# Tuning a minibinder against a dirigent protein

The target is a dirigent protein, with this sequence: MVKQYPHYLFAVNSGKESVQDENGNWTESQESVELVSMCREETNGRGSEVQVAGGTFYRFTSLIQLPKGASRVEVGTSVFVAGNADGSGVRVQGRVLKFDVGQIHSRLWI

The starting binder is: DEAMQLVAKVFQLLIRMSEYPALKPEDERGIQSYDAAMAKPPKERIRALRQLKKALRAYLRKANQ

Modelled complex:
């Protein structure tokens, strides 16, 4: 059976900035990774472009289809798409160029 | 947990590397190394991810010189 959303979208979120503790030691920055949603990743084989805020057109690497109700992902967020829910089997990675909420799907371009 | 923190750091570095054309081959090898690390038992996985993070940081430092 072919799944409509066979892949997994992960967002890499910025964490707290490095801060110096009371002993003078620097803490490492605290990035986190979050499974946002199942998805379908579609590679941009034709080199199509997407129009982003401000009217500029950019060639995207992949179009990512998301089910209705998936959490929004802010433009510029670092993401990757994996074939497995544990984050293995990476298909693509990049920064979000555009996020669009449709009536029955959401879409994002990287 | 520690493994997922390391994954986050690895992908921040990989995505930054993908923004430098000269580092794209290292980006591709980095993804292969990540998948190899994720296939390891949990104890070895953390060690492999730490080593990968260190290597990726070194590549980015050279690109920024």
């Amino acid at each position: 059976m072919v799944k409509q959303y066979p892949h997994y979208l992960f967002a890499v979120n910025s964490g707290k900035e490095s801060v110096q503790d009371e002993n003078g030691n620097w803490t490492e920055s605290q990035e986190s990774v979050e499974l946002v949603s199942m998805c379908r990743e579609e590679t941009n084989g034709r080199g199509s472009e997407v129009q982003v805020a401000g009217g500029t057109f950019y060639r995207f690497t992949s179009l990512i289809q998301l089910p209705k109700g998936a959490s929004r992902v802010e433009v510029g967020t670092s993401v990757f798409v994996a074939g497995n829910a544990d984050g293995s089997g990476v298909r693509v990675q990049g920064r979000v160029l555009k996020f669009d909420v449709g009536q029955i799907h959401s879409r994002l371009w990287i | 947990d520690e493994a997922m923190q390391l994954v986050a750091k690895v992908f921040q570095l990989l995505i930054r590397m993908s923004e430098y054309p000269a580092l794209k081959p290292e980006d591709e090898r980095g993804i292969q190394s990540y998948d190899a690390a994720m296939a390891k038992p949990p104890k070895e996985r953390i060690r492999a991810l730490r080593q990968l993070k260190k290597a990726l940081r070194a590549y980015l430092r050279k690109a920024n010189q």

Every structure and every verdict on binding here comes from computation, not measurement.

## Step 1: R29Q

Arg29, on the binder's second helix, makes no lasting contact with the target. What happens if it becomes a neutral glutamine?

Prediction: The effect is neutral, and the starting design remains the incumbent, the best design so far. Gln29 does not engage the target either, which probably explains the indifference.

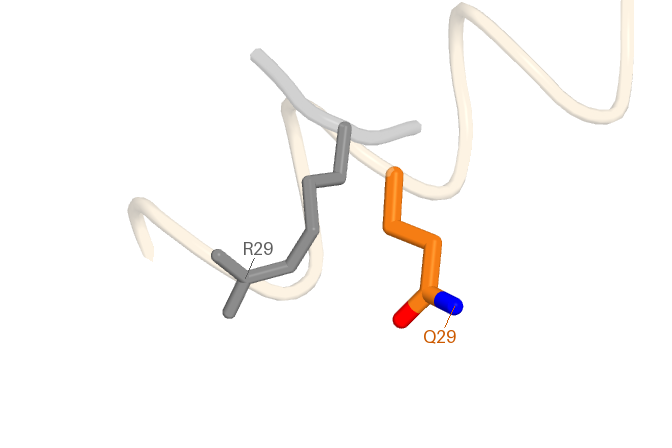
R29Q, with the old side chain in gray and the new in orange; target residues, blue in other close-ups, are too distant to appear. Each close-up shows one of several predicted models, with close polar atoms joined by dashes; the text goes by what most predictions agree on, which may be fewer bonds.

## Step 2: V7M

Val7, on the binder's first helix, rests against the target's Val33 and Phe80. How does a longer methionine fare here?

Prediction: The effect is strongly negative, so valine stays. Met7 touches target Val33 but not Phe80, suggesting that the longer chain fits this spot poorly.

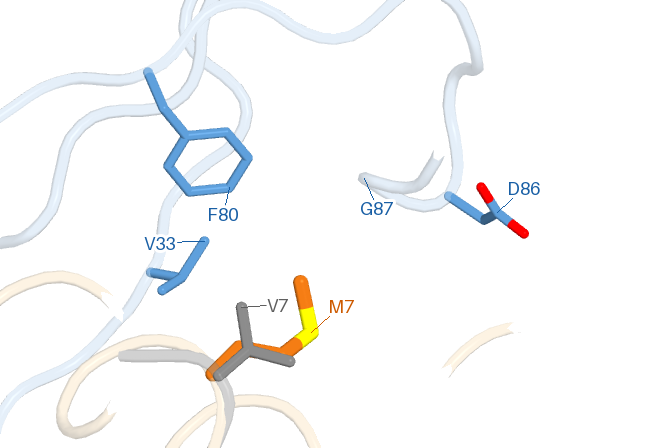
V7M beside target Val33, Phe80, Asp86 and Gly87.

## Step 3: K9Q

Lys9, on the first helix, forms salt bridges with target Glu28 and Glu31 and a hydrogen bond to the backbone of target Ser29. What does an uncharged glutamine do?

Prediction: The effect is positive, and K9Q joins the incumbent. Gln9 only grazes those residues, and binder Val7 loses touch with target Val33 and Phe80. These losses do not explain the gain.

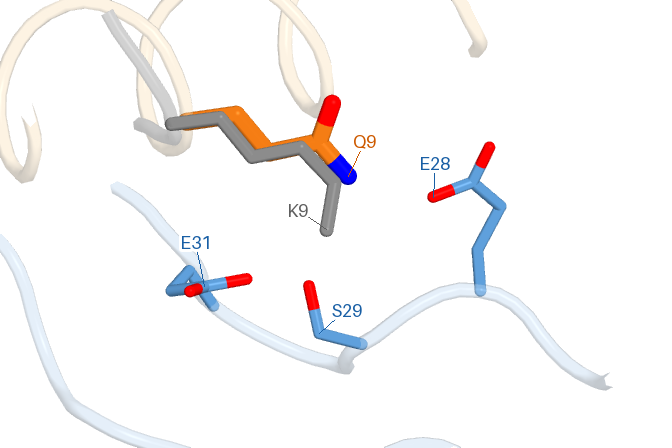
K9Q with target Glu28, Ser29 and Glu31.

## Step 4: D35N

Asp35, on the second helix, lies against target Gly89 and hydrogen-bonds to the loop backbone there and at Val90. Does exchanging its acid for an amide matter?

Prediction: The effect is negligible, and the incumbent stands. Asn35 keeps the bonds and also leans on target Val90, while binder Val7 and Phe11 reach target Phe80 and Gln93, respectively. The charge appears dispensable.

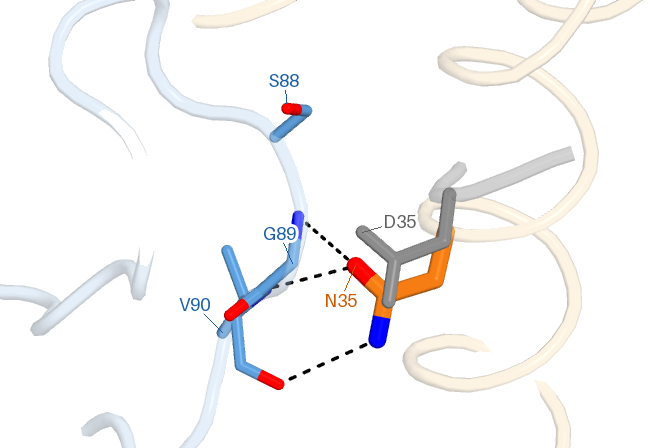
D35N next to target Ser88, Gly89 and Val90.

## Step 5: Q12R

Gln12, on the first helix, touches target Val12 and Glu31 and hydrogen-bonds to target Ser78. What follows from putting arginine there?

Prediction: A large negative effect follows, and the mutation is dropped. No reliable bound arrangement emerges, so new contacts cannot be described. Arginine may be too long for the space glutamine occupies.

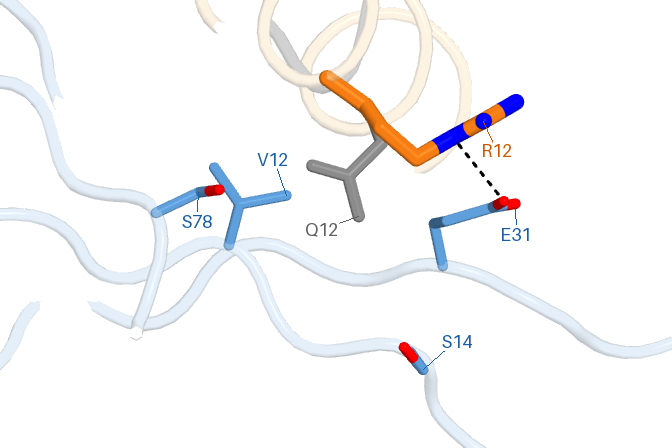
Q12R among target Val12, Ser14, Glu31 and Ser78.

## Step 6: I15L

Ile15, on the first helix, sits against the target's strands at Ser78, Gln93 and Arg95. How does its isomer leucine compare?

Prediction: The effect is sharply negative, and isoleucine is retained. Leu15 still meets target Ser78 and Gln93 but trades Arg95 for Gly94. Since size and hydrophobicity hardly change, the position of the side chain's branch probably matters.

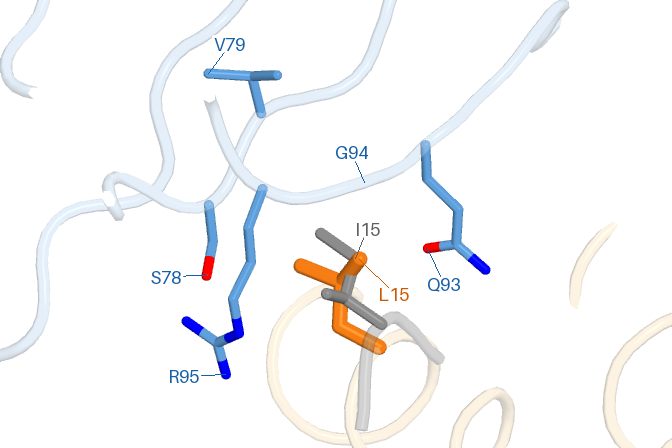
I15L against target Ser78, Val79, Gln93, Gly94 and Arg95.

## Step 7: Y34F

Tyr34, on the second helix, contacts target Gly87 and Val90 and hydrogen-bonds to the Gly87 backbone. What happens when its hydroxyl is removed?

Prediction: The mutation has a large negative effect and is discarded. The binder cannot be placed on the target with confidence. Phenylalanine's side chain cannot form the hydrogen bond, which may help anchor this helix to the target loop.

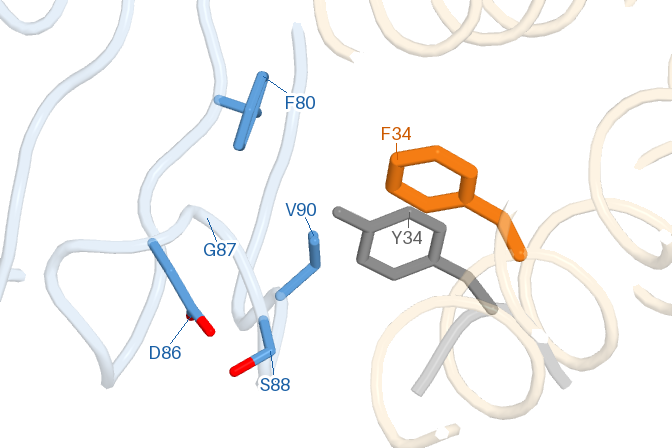
Y34F near target Phe80, Gly87 and Val90.

## Step 8: D27L

Asp27, on the second helix, hydrogen-bonds to target Gln93. What does a nonpolar leucine bring?

Prediction: Its effect is negative, so aspartate stays. Leu27 merely brushes target Gln93, and binder Asp35 loses both its packing against target Gly89 and its bond to the Val90 backbone. Removing the polar link may loosen the helix farther along.

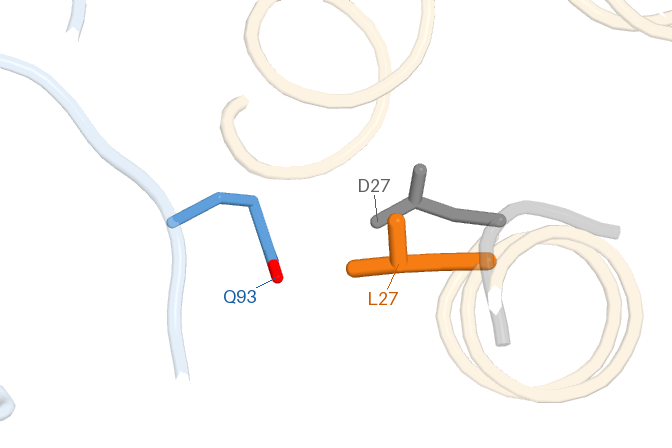
D27L beside target Gln93.

## Step 9: F11M

Phe11, on the first helix, meets the hydrophobic target residues Phe80 and Val90. How does a flexible methionine do in place of the ring?

Prediction: The effect is positive, making K9Q+F11M the incumbent. Met11 keeps the same partners. Binder Gln9 gains a bond to the backbone of target Ser29, binder Ile15 exchanges target Arg95 for Val79, and binder Met4 leaves target Val33. A more pliable side chain may let the helix settle more comfortably.

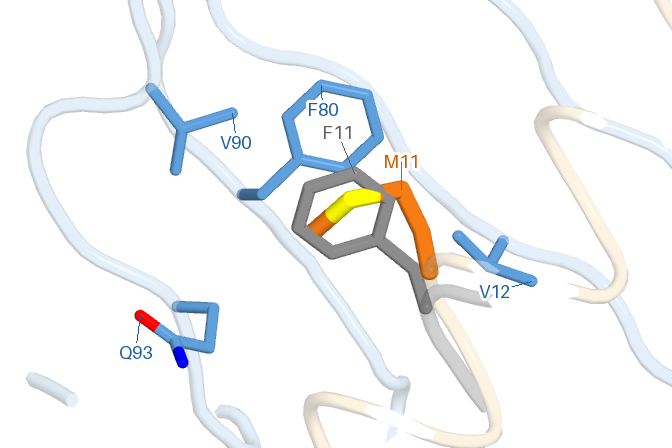
F11M with target Val12, Phe80, Val90 and Gln93.

## Step 10: E19D

Glu19, on the first helix, lies along target Arg95 and forms a salt bridge with it. What if the acid is one carbon shorter?

Prediction: Shortening it has a negative effect, and glutamate is kept. Asp19 preserves the salt bridge without the packing. Binder Ile15 regains target Arg95, while binder Met11 loses target Val90. Reach seems to count as well as charge.

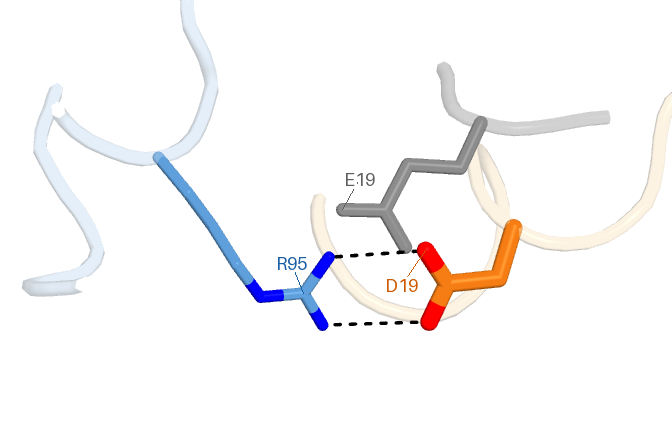
E19D next to target Arg95.

## Step 11: I31H

Ile31, on the second helix, rests on target Val90. How does the more polar ring of histidine fare?

Prediction: The effect is strongly negative, leaving the incumbent in place. His31 hydrogen-bonds to target Gln93 but gives up Val90, and the binder also loses contacts with target Ser29, Val79 and Gly89. The new bond apparently cannot replace hydrophobic packing.

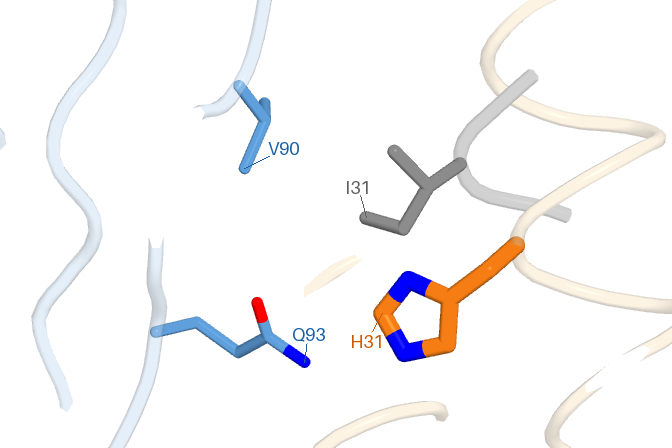
I31H with target Val90 and Gln93.

## Step 12: Q12N

In the incumbent's first helix, Gln12 touches target Val12 and Glu31 and hydrogen-bonds to target Ser14 and Ser78. What does the same amide do on a shorter chain?

Prediction: The effect is negative, so glutamine remains. Asn12 bonds to target Glu31 instead, probably because it cannot reach the serines. Binder Gln9 loses its bond to target Ser29, and the third helix's Lys53 and Arg57 lose their salt bridges to target Glu28.

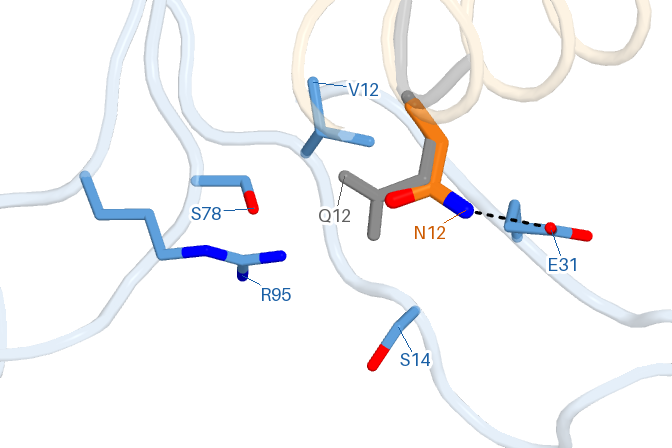
Q12N among target Val12, Ser14, Glu31 and Ser78.

## Step 13: Q12R

Binder Gln12 still lies against target Val12 and Glu31, bonded to Ser14 and Ser78. How does arginine fare now that its neighbor in the binder is Met11?

Prediction: Again the effect is large and negative, and the incumbent holds. Arg12 forms a salt bridge with target Glu31 but loses Val12 and the serines. Elsewhere, binder Met4 and Met11 gain contacts and Asp35 loses packing. Taken with asparagine, this suggests that the site favors glutamine's particular length and hydrogen bonding.

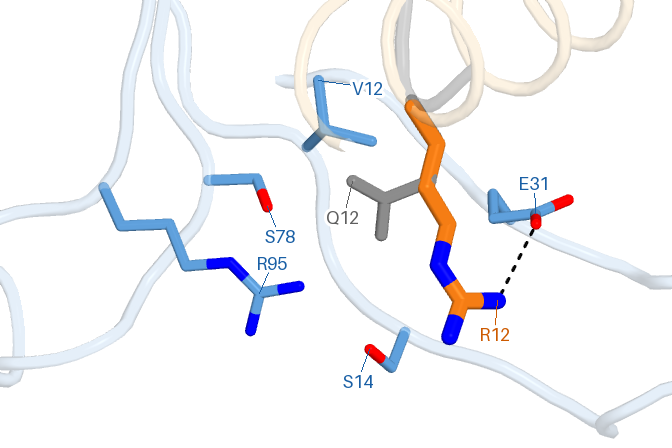
Q12R with target Val12, Ser14, Glu31, Ser78 and Arg95.

## Step 14: S18Q

Ser18, on the first helix, scarcely reaches target Gln93. What comes of a longer polar side chain?

Prediction: A positive effect results, and the incumbent becomes K9Q+F11M+S18Q. Gln18 lies against target Gln93 and hydrogen-bonds to its backbone, a plausible source of the gain. Binder Met4 regains target Val33, and binder Met11 trades target Val90 for Val12 and Gln93. Binder Ile15 leaves target Val79, and binder Asp27 loses its bond to Gln93.

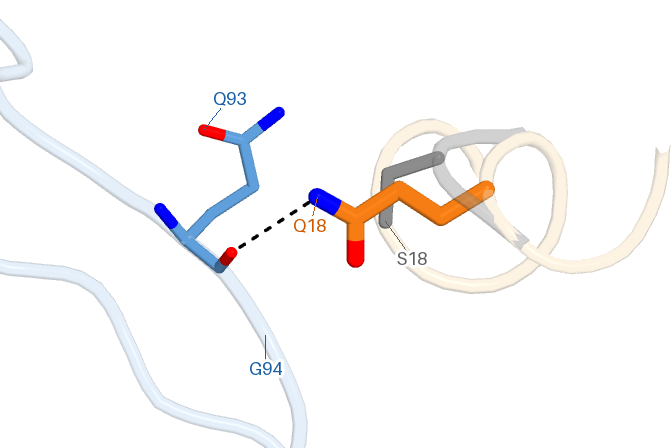
S18Q beside target Gln93 and Gly94.

## Step 15: D35N

Asp35, on the second helix, still touches target Gly89 and bonds to the backbone there and at Val90. What does asparagine do in this incumbent?

Prediction: The effect is neutral, and aspartate stays. Asn35 preserves the bonds and adds packing with target Val90, while binder Tyr34 no longer rests on target Gly87. Either small polar residue seems to suit the loop.

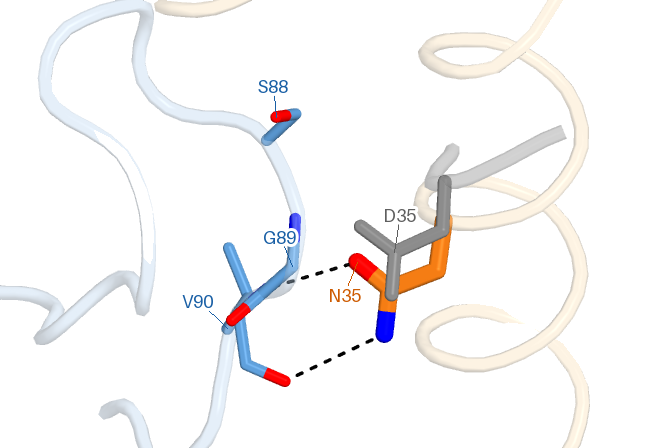
D35N alongside target Ser88, Gly89 and Val90.

## Step 16: Y34W

Tyr34, on the second helix, leans on target Gly87 and Val90 and bonds to the Gly87 backbone. How does tryptophan, a larger aromatic donor, compare?

Prediction: The effect is heavily negative, so tyrosine is kept. Trp34 retains the bond and the Val90 contact, but its packing moves from target Gly87 to Phe80, and binder Val7 regains target Val33. The contacts do not explain so large a drop, though the bulkier ring may fit awkwardly.

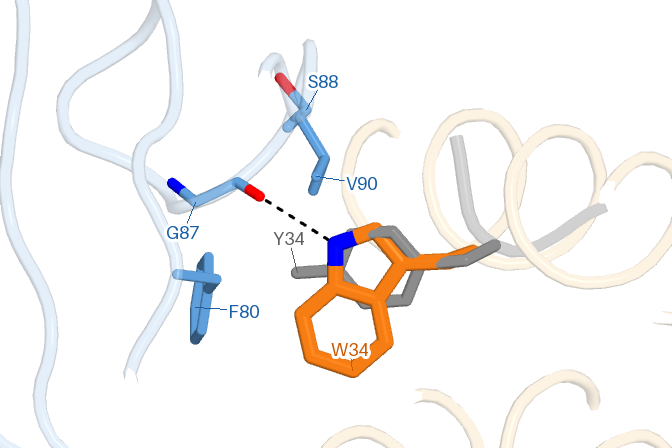
Y34W near target Phe80, Gly87, Ser88 and Val90.

## What this target wants from a binder

The best design carries K9Q+F11M+S18Q. Its predicted effect relative to the start is strongly positive, and its interface is modelled with confidence.

Its sequence is: DEAMQLVAQVMQLLIRMQEYPALKPEDERGIQSYDAAMAKPPKERIRALRQLKKALRAYLRKANQ

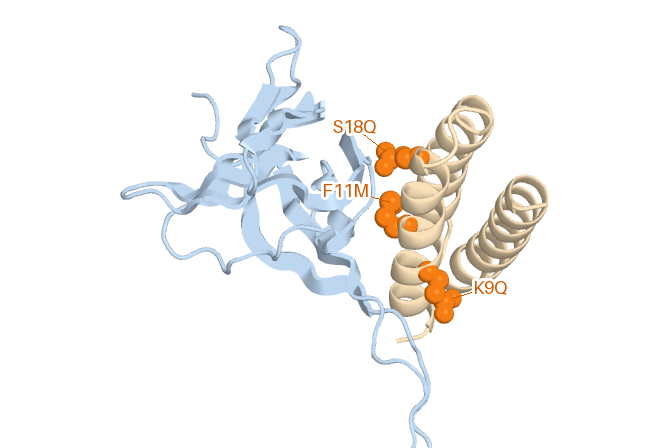
The final complex, with the target in pale blue, the binder in pale orange and the side chains changed by K9Q+F11M+S18Q as orange spheres.

The predictions favor a first helix closely fitted to the target's strands. On the binder, that means flexible, hydrophobic Met11 against target Val12, Phe80 and Gln93, Gln12 bonded to target Ser14 and Ser78, and beta-branched Ile15 over target Ser78 and Gln93 to Arg95. Longer polar side chains do better at binder positions 18 and 19, where glutamine reaches the backbone of target Gln93 and glutamate pairs with target Arg95. Binder position 9 prefers glutamine to lysine, for reasons the contacts leave open.

On the second helix, the predictions favor hydrophobic Ile31 against target Val90, Tyr34 bonded to the backbone of target Gly87, and either aspartate or asparagine at position 35. Binder Asp27 is preferred to leucine, although that comparison precedes the loss of its bond to target Gln93. Binder position 29 accepts arginine or glutamine.

The changes to avoid in the binder are extra bulk at positions 7, 12 and 34, shorter chains at 12 and 19, altered branching at 15, histidine at 31 and removal of the hydroxyl at 34. A new salt bridge or hydrogen bond does not by itself improve predicted binding when it displaces a side chain that already fits.